# Nanobody design against a gammaproteobacterial CRM domain-containing protein

The target, a CRM domain-containing protein from Gammaproteobacteria: MAISNEQRKAYRAIGHQLNPIVTIASNGLTEGVIEELNRALDDHELIKIKVSVGDRELKKEVIAEVLKISKAELVQQIGNTALLIRRNPKAKPNLSNLKRL

The starting nanobody (VHH): QVQLVETGGGLVQTGGSLRLSCKASGRTSGVNTLGWFRQAPGKERDFVAKINTADGGTTYADSVKGRFTISRDNASNMVYLLMNNLKPEDTAVYYCAASLLKLRGPLSVSQVNYWGQGTQVTVSS

Predicted starting complex, target first:
Amino acid sequence: MAISNEQRKAYRAIGHQLNPIVTIASNGLTEGVIEELNRALDDHELIKIKVSVGDRELKKEVIAEVLKISKAELVQQIGNTALLIRRNPKAKPNLSNLKRL
Amino acid sequence: QVQLVETGGGLVQTGGSLRLSCKASGRTSGVNTLGWFRQAPGKERDFVAKINTADGGTTYADSVKGRFTISRDNASNMVYLLMNNLKPEDTAVYYCAASLLKLRGPLSVSQVNYWGQGTQVTVSS
Repeated sequence: MAISNEQRKAYRAIGHQLNPIVTIASNGLTEGVIEELNRALDDHELIKIKVSVGDRELKKEVIAEVLKISKAELVQQIGNTALLIRRNPKAKPNLSNLKRL
Repeated sequence: QVQLVETGGGLVQTGGSLRLSCKASGRTSGVNTLGWFRQAPGKERDFVAKINTADGGTTYADSVKGRFTISRDNASNMVYLLMNNLKPEDTAVYYCAASLLKLRGPLSVSQVNYWGQGTQVTVSS
């Protein structure tokens, strides 16, 4: 399900202030990284990740795979960071980056 | 992009052996898993074996354990499937597969990022 342009703009505004919470590096998408990614999305809904894989085309492929396995949507990609959204109706307000909106 | 080309398929009698080869080329630096699937007529693609490109860890489907061996040559970007004691139920098109994922256990079809075109293996009684 695609997010609207208005939603995307709002998410980008929030995301500007976020620090990366999950890093994907040369070891790639391991079970540990995937578990960490899903936990971060469950808790915070809107997260920033860092993808440091050393090759621009590989970075694009890794981000695409992240979206596929997490079922998150891509809000924005700048350099080595990607802003991801996956809503969770059970997210706690004090953990979600979106509940004060 | 990763290209995978399989060779080594053919007709073999029950109890025989065959070695499949797969040449991986292109942007292979992100590939963390190489493996083999097979598809029998009227069935879906089934996992056969995989090998992790970094640590060499292998996983096999239960139906082929002890009979098949996956191996890899990093220098040539080749992955091999040595198939021993072949049975008629091993008849299938065998596909080389590549994944960006490094997971324990069998690889699912949805976790494969690149496929070869396949090579036919036919085991006659």

The site on the target combines two loops, Ala25 to Thr30 and Val53 to Asp55, with a helical surface. There, hydrophobic Ile34, Leu58, Val62 and Ile69 lie among acidic Glu31, Glu61 and Glu65. Residues are numbered sequentially along each chain, with no antibody numbering scheme.

All structures and outcomes here are computed predictions, and binding has not been measured. Each step makes one mutation in the running best, initially the starting nanobody, which cannot be placed on the target with confidence.

## 1. R104Y

R104Y replaces an arginine in the binder's CDR3 with tyrosine, and predicted affinity decreases. A flexible, positive side chain becomes a neutral aromatic one, but neither design has a reliable pose from which to explain the loss.

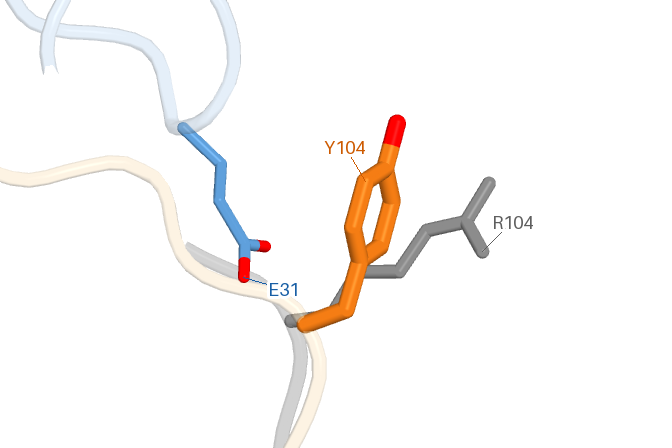
R104Y, with the old side chain in gray, the new one in orange and target Glu31 in blue. In every panel, a dashed line is a polar contact in that particular model; the text counts only contacts that most of the models share.

## 2. L100F

L100F, also in CDR3, is computed to be unfavorable. Phenylalanine keeps the position hydrophobic while adding bulk and rigidity. The binder's placement stays uncertain, so no particular contact can be blamed.

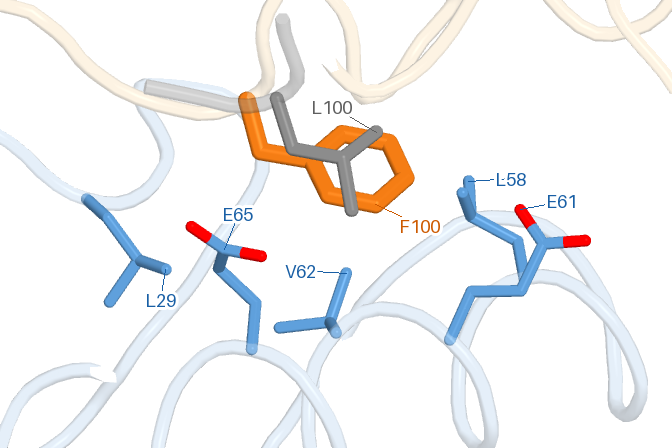
L100F with target Leu29, Leu58, Glu61, Val62 and Glu65.

## 3. S29D

With S29D in CDR1, predicted affinity decreases. An extra negative charge may be a poor match for an acidic site, although there is no dependable pose before or after to support that idea.

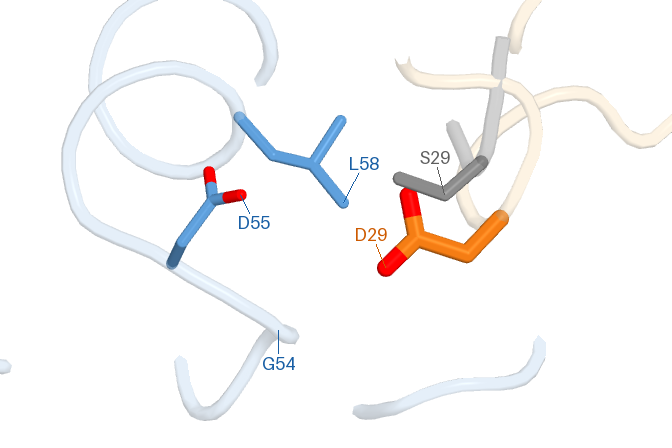
S29D with target Gly54, Asp55 and Leu58.

## 4. L101A

L101A trims a CDR3 leucine to alanine and is computed to be unfavorable. The loop gives up hydrophobic surface, but the complex remains too uncertain to show what that surface might touch.

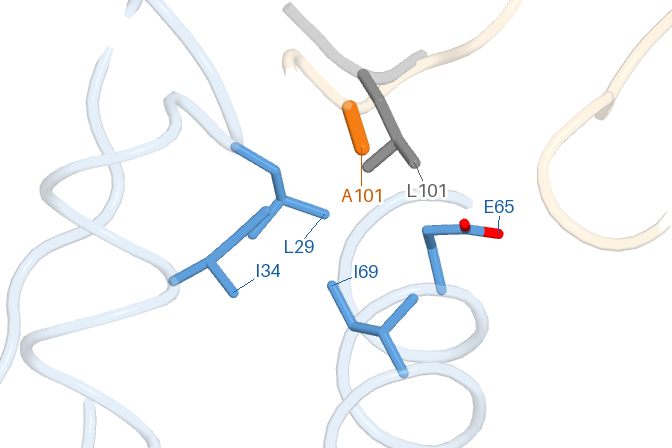
L101A with target Leu29, Ile34, Glu65 and Ile69.

## 5. L107M

L107M exchanges a branched CDR3 side chain for a more flexible one, and predicted affinity falls. The binder still has no settled position on the target, leaving the cause unclear. The starting nanobody remains the running best.

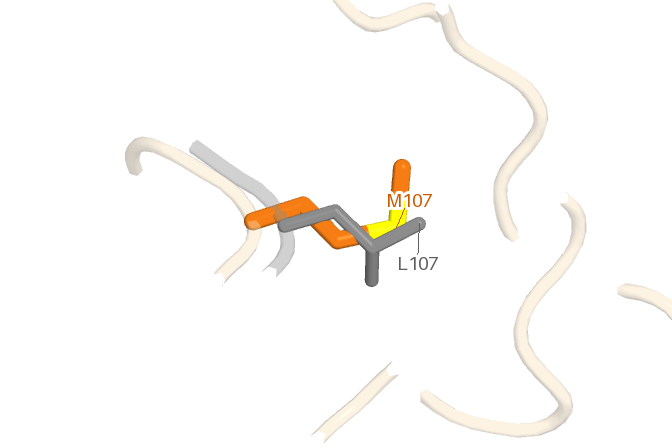
L107M, with no target residue close enough to draw.

## 6. A54G

A54G removes a methyl group from CDR2, and predicted affinity increases. The binder now adopts a defined pose, although its Gly54 makes no consistent contact with the target. The benefit is probably indirect: glycine allows backbone angles that alanine disfavors, which may help the loops settle. A54G is carried forward.

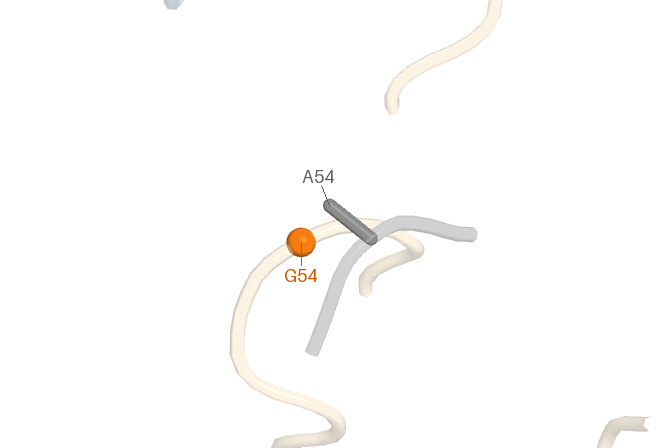
A54G, with no target residue within drawing range.

## 7. L101F

L101F puts an aromatic ring in CDR3, and predicted affinity increases sharply. The binder's Leu101 rests against target Leu29 and Glu65. Phe101 keeps both contacts and also reaches target Ile34 and Ile69. The larger ring appears to cover a hydrophobic patch that leucine only partly fills, shielding more nonpolar surface from water. L101F joins A54G in the running best.

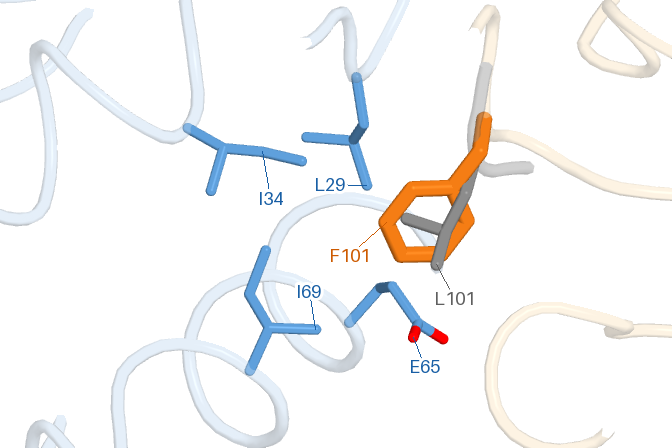
L101F with target Leu29, Ile34, Glu65 and Ile69.

## 8. L103I

L103I in CDR3 is computed to be unfavorable. Both isomers lie against target Glu31, so the contacts alone do not distinguish them. Isoleucine branches closer to the backbone, and that shape may suit the loop or the target surface less well.

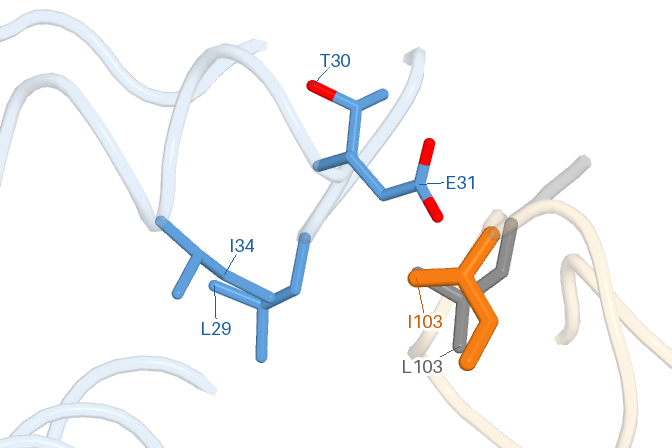
L103I with target Leu29, Thr30, Glu31 and Ile34.

## 9. N113A

With N113A, near the end of CDR3, predicted affinity decreases steeply. The binder's Asn113 forms a hydrogen bond with target Glu65, whereas alanine has no side-chain donor and no lasting contact. Binder Phe101 also loses its packing against Glu65. The asparagine may therefore both bind the glutamate and help position it beside the ring.

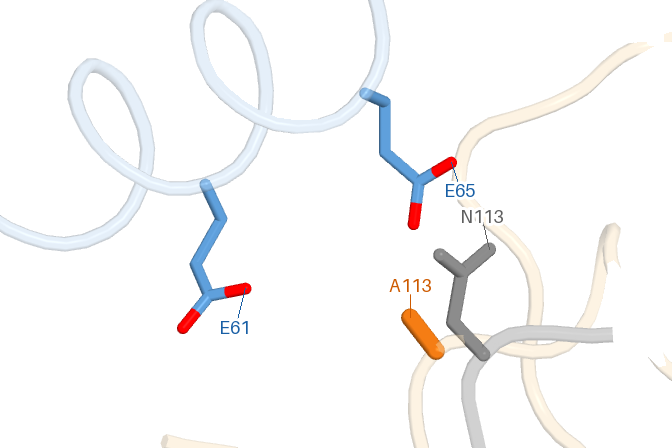
N113A with target Glu61 and Glu65.

## 10. L107T

L107T makes a CDR3 position smaller and more polar, and is computed to be unfavorable. Neither side chain consistently touches the target, and a new contact between binder Arg104 and target Glu31 does not offset the loss. Since methionine also fares worse here, leucine may help support the loop's own structure.

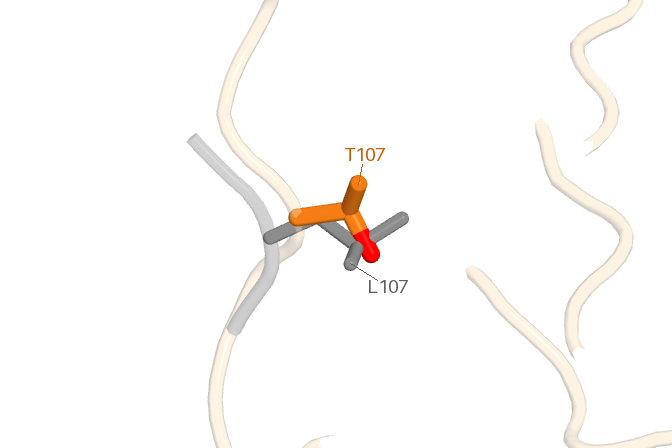
L107T, with no target residue near enough to show.

## 11. F101K

F101K replaces the CDR3 ring with lysine, giving a large decrease in predicted affinity. Phenylalanine sits against target Leu29, Ile34, Glu65 and Ile69; with lysine, the binder can no longer be placed reliably. Lysine could in principle pair with Glu65, but the mostly hydrophobic patch probably makes burying a charge costly.

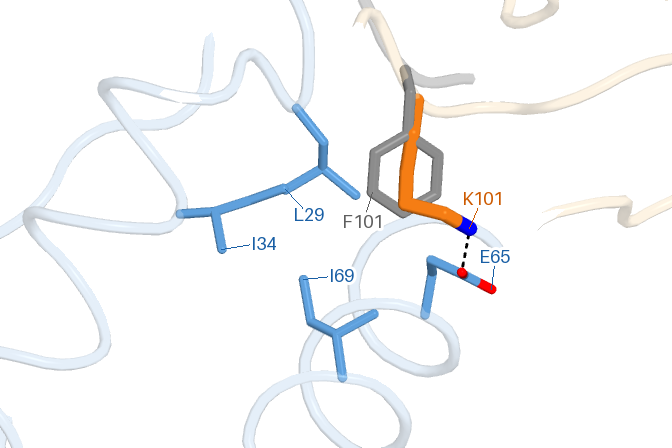
F101K with target Leu29, Ile34, Glu65 and Ile69.

## 12. N113S

N113S shortens a polar CDR3 side chain, and predicted affinity decreases. Serine keeps the hydrogen bond to target Glu65, which may be why it costs less than alanine. Binder Phe101 again loses contact with Glu65, suggesting that the donor's reach and geometry matter as well.

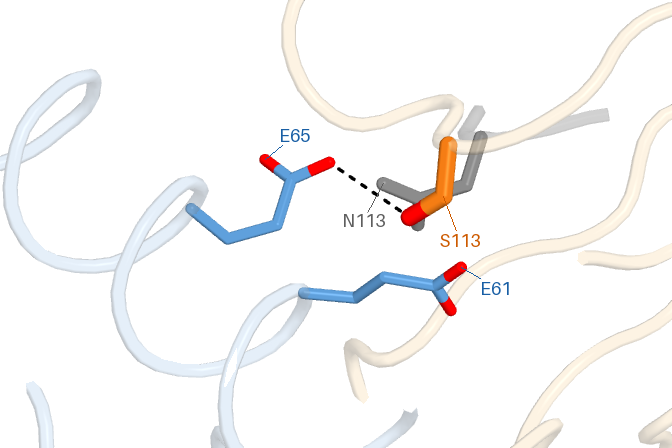
N113S with target Glu61 and Glu65.

## 13. Y114I

Y114I, at the end of CDR3, leaves predicted affinity essentially unchanged. The tyrosine's hydrogen bond to target Glu61 disappears, and isoleucine makes no persistent contact. Elsewhere, binder Arg104 gains contact with target Glu31, while binder Arg27 parts from target Glu57. The hydrogen bond seems dispensable or compensated. With no net gain, the running best keeps Tyr114.

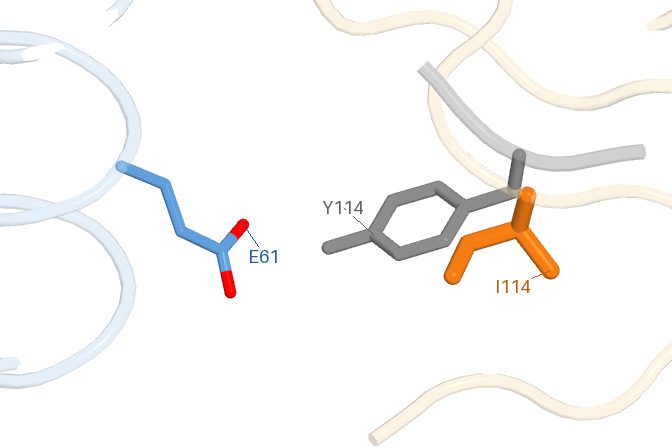
Y114I with target Glu61.

## 14. Q111E

Q111E turns a CDR3 amide into an acid and is computed to be unfavorable. Neither residue engages the target steadily, and binder Arg104 actually gains packing and a salt bridge with target Glu31. The contacts do not explain the decrease, though longer-range repulsion from the acidic site is plausible.

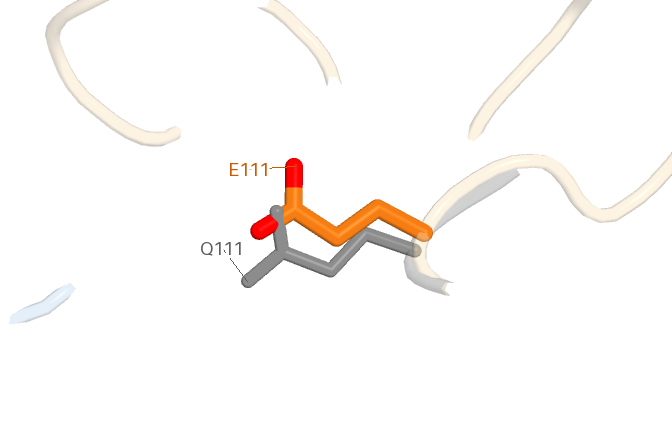
Q111E, with no target residue close enough to draw.

## 15. Y114F

Y114F removes a hydroxyl from CDR3, and predicted affinity decreases sharply. The hydrogen bond to target Glu61 gives way to a glancing contact. Binder Arg27 shifts its packing from target Glu57 to Asp55, and binder Asn32 settles against target Asn27. Isoleucine loses the same hydrogen bond at no evident cost, so that loss alone is no explanation. The retained ring may fit poorly without its polar tip.

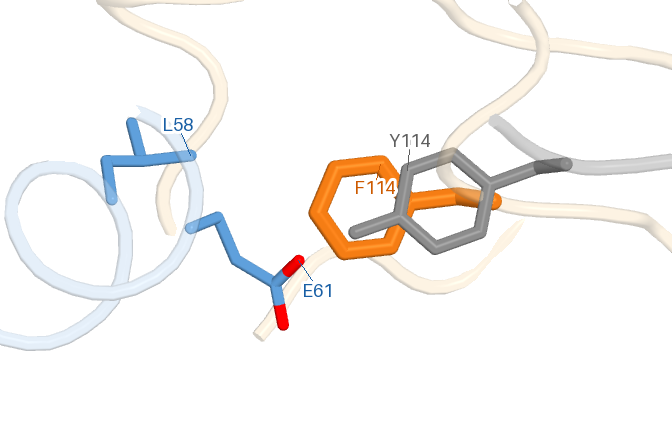
Y114F with target Leu58 and Glu61.

## 16. L103F

L103F in CDR3 is computed to be strongly unfavorable. Leucine lies against target Glu31, while the phenylalanine variant has no trustworthy pose. The same substitution helps at binder position 101, but here there may be too little room for a ring.

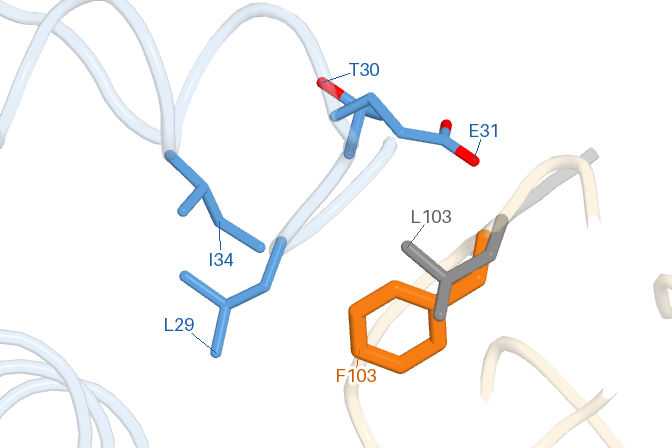
L103F laid onto the earlier design's pose, with target Leu29, Thr30, Glu31 and Ile34.

## 17. L103V

L103V shortens the same side chain, and predicted affinity drops markedly. Valine only grazes target Glu31, and a new salt bridge from binder Arg104 to that glutamate does not compensate. With isoleucine and phenylalanine also unfavorable, the position appears to prefer both the length and the branching of leucine.

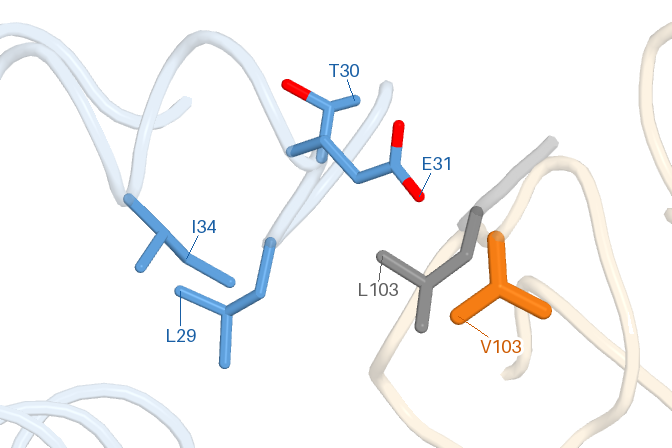
L103V with target Leu29, Thr30, Glu31 and Ile34.

## 18. K102N

K102N replaces a CDR3 lysine with asparagine and is computed to be favorable. The backbone-to-backbone hydrogen bond with target Leu29 persists. Asn102 adds a hydrogen bond to the backbone of target Asn27 and fits against target Thr30, while binder Arg104 gains contact with target Glu31. A short amide seems better matched to this target loop than a long, charged chain. The running best becomes A54G/L101F/K102N.

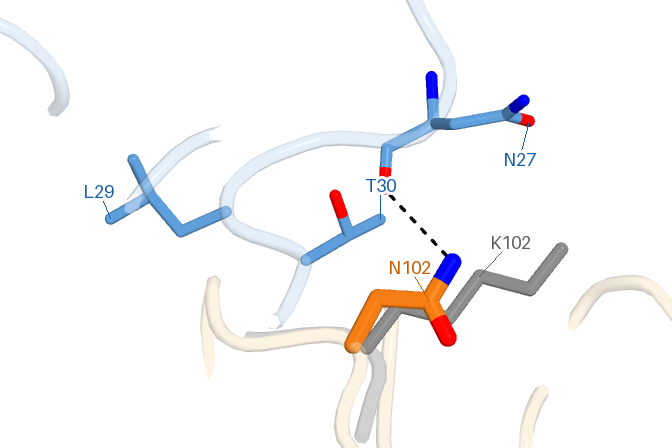
K102N with target Asn27, Leu29 and Thr30.

## 19. N32G

N32G removes a CDR1 side chain, and predicted affinity increases greatly. Binder Asn32 only brushes target Ser26, Asn27 and Gly28, and glycine stays in faint contact with the latter two.

The larger changes lie elsewhere. Binder Gln1 gains a backbone hydrogen bond to target Asp55, binder Arg27 meets target Gly54, and binder Ser29 forms a backbone-to-backbone hydrogen bond with that same glycine. In exchange, Arg27 loses its salt bridge to target Asp55, and hydrogen bonds from the binder's Ser110 backbone to target Lys68 and from its Tyr114 to target Glu61 disappear. Glycine may free CDR1 to fit more closely against the target's Val53 to Asp55 loop. N32G is kept.

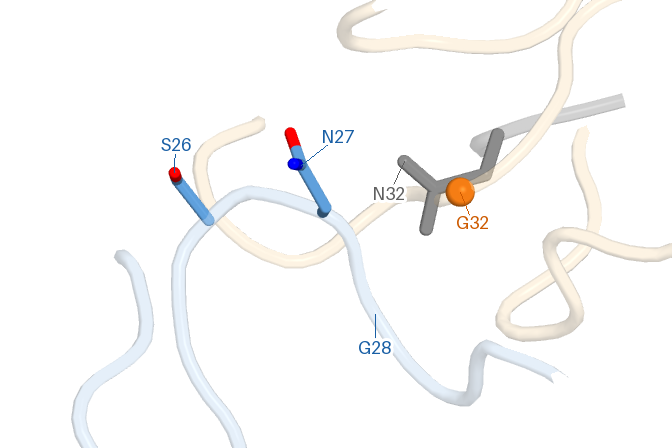
N32G with target Ser26, Asn27 and Gly28.

## The final design and what the target wants

The overall best is N32G/A54G/L101F/K102N, with a confidently modelled interface and far higher predicted affinity than the starting nanobody.

Its sequence: QVQLVETGGGLVQTGGSLRLSCKASGRTSGVGTLGWFRQAPGKERDFVAKINTGDGGTTYADSVKGRFTISRDNASNMVYLLMNNLKPEDTAVYYCAASLFNLRGPLSVSQVNYWGQGTQVTVSS

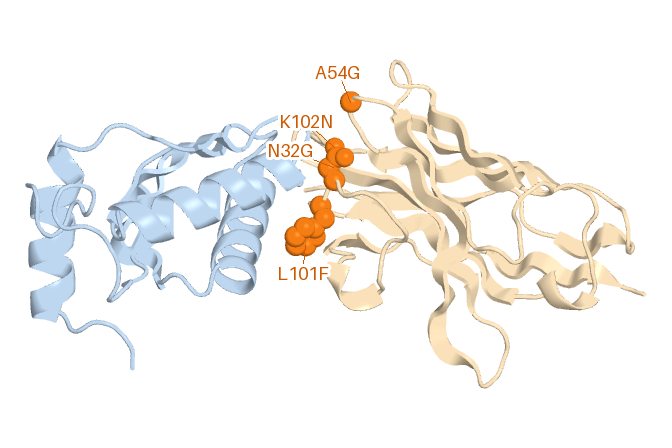
The final complex, with the target in pale blue, the binder in pale orange and side chains that differ from the start as orange spheres.

The predictions favor an interface centered on binder positions 100 to 104. Leu100 covers target Leu58, Glu61 and Val62, and an aromatic ring at 101 spans target Leu29, Ile34, Glu65 and Ile69. A short amide at 102 bonds to the target's loop backbone, leucine at 103 fits against target Thr30 and Glu31, and Arg104 pairs with that glutamate. Further along CDR3, asparagine at 113 is the preferred partner for target Glu65 among those tried.

Glycine is favored at binder positions 32 and 54, probably for the loop shapes it permits. In the final model, CDR1 makes backbone hydrogen bonds to both target loops, at Ser26 and Gly54.

In the binder, the predictions disfavor lysine or alanine at 101, aromatic rings at 100, 103 or 104, branching next to the backbone at 103, and shorter side chains at 113. They also argue against acids at 29 or 111, methionine or threonine at 107, and phenylalanine at 114, where isoleucine is tolerated.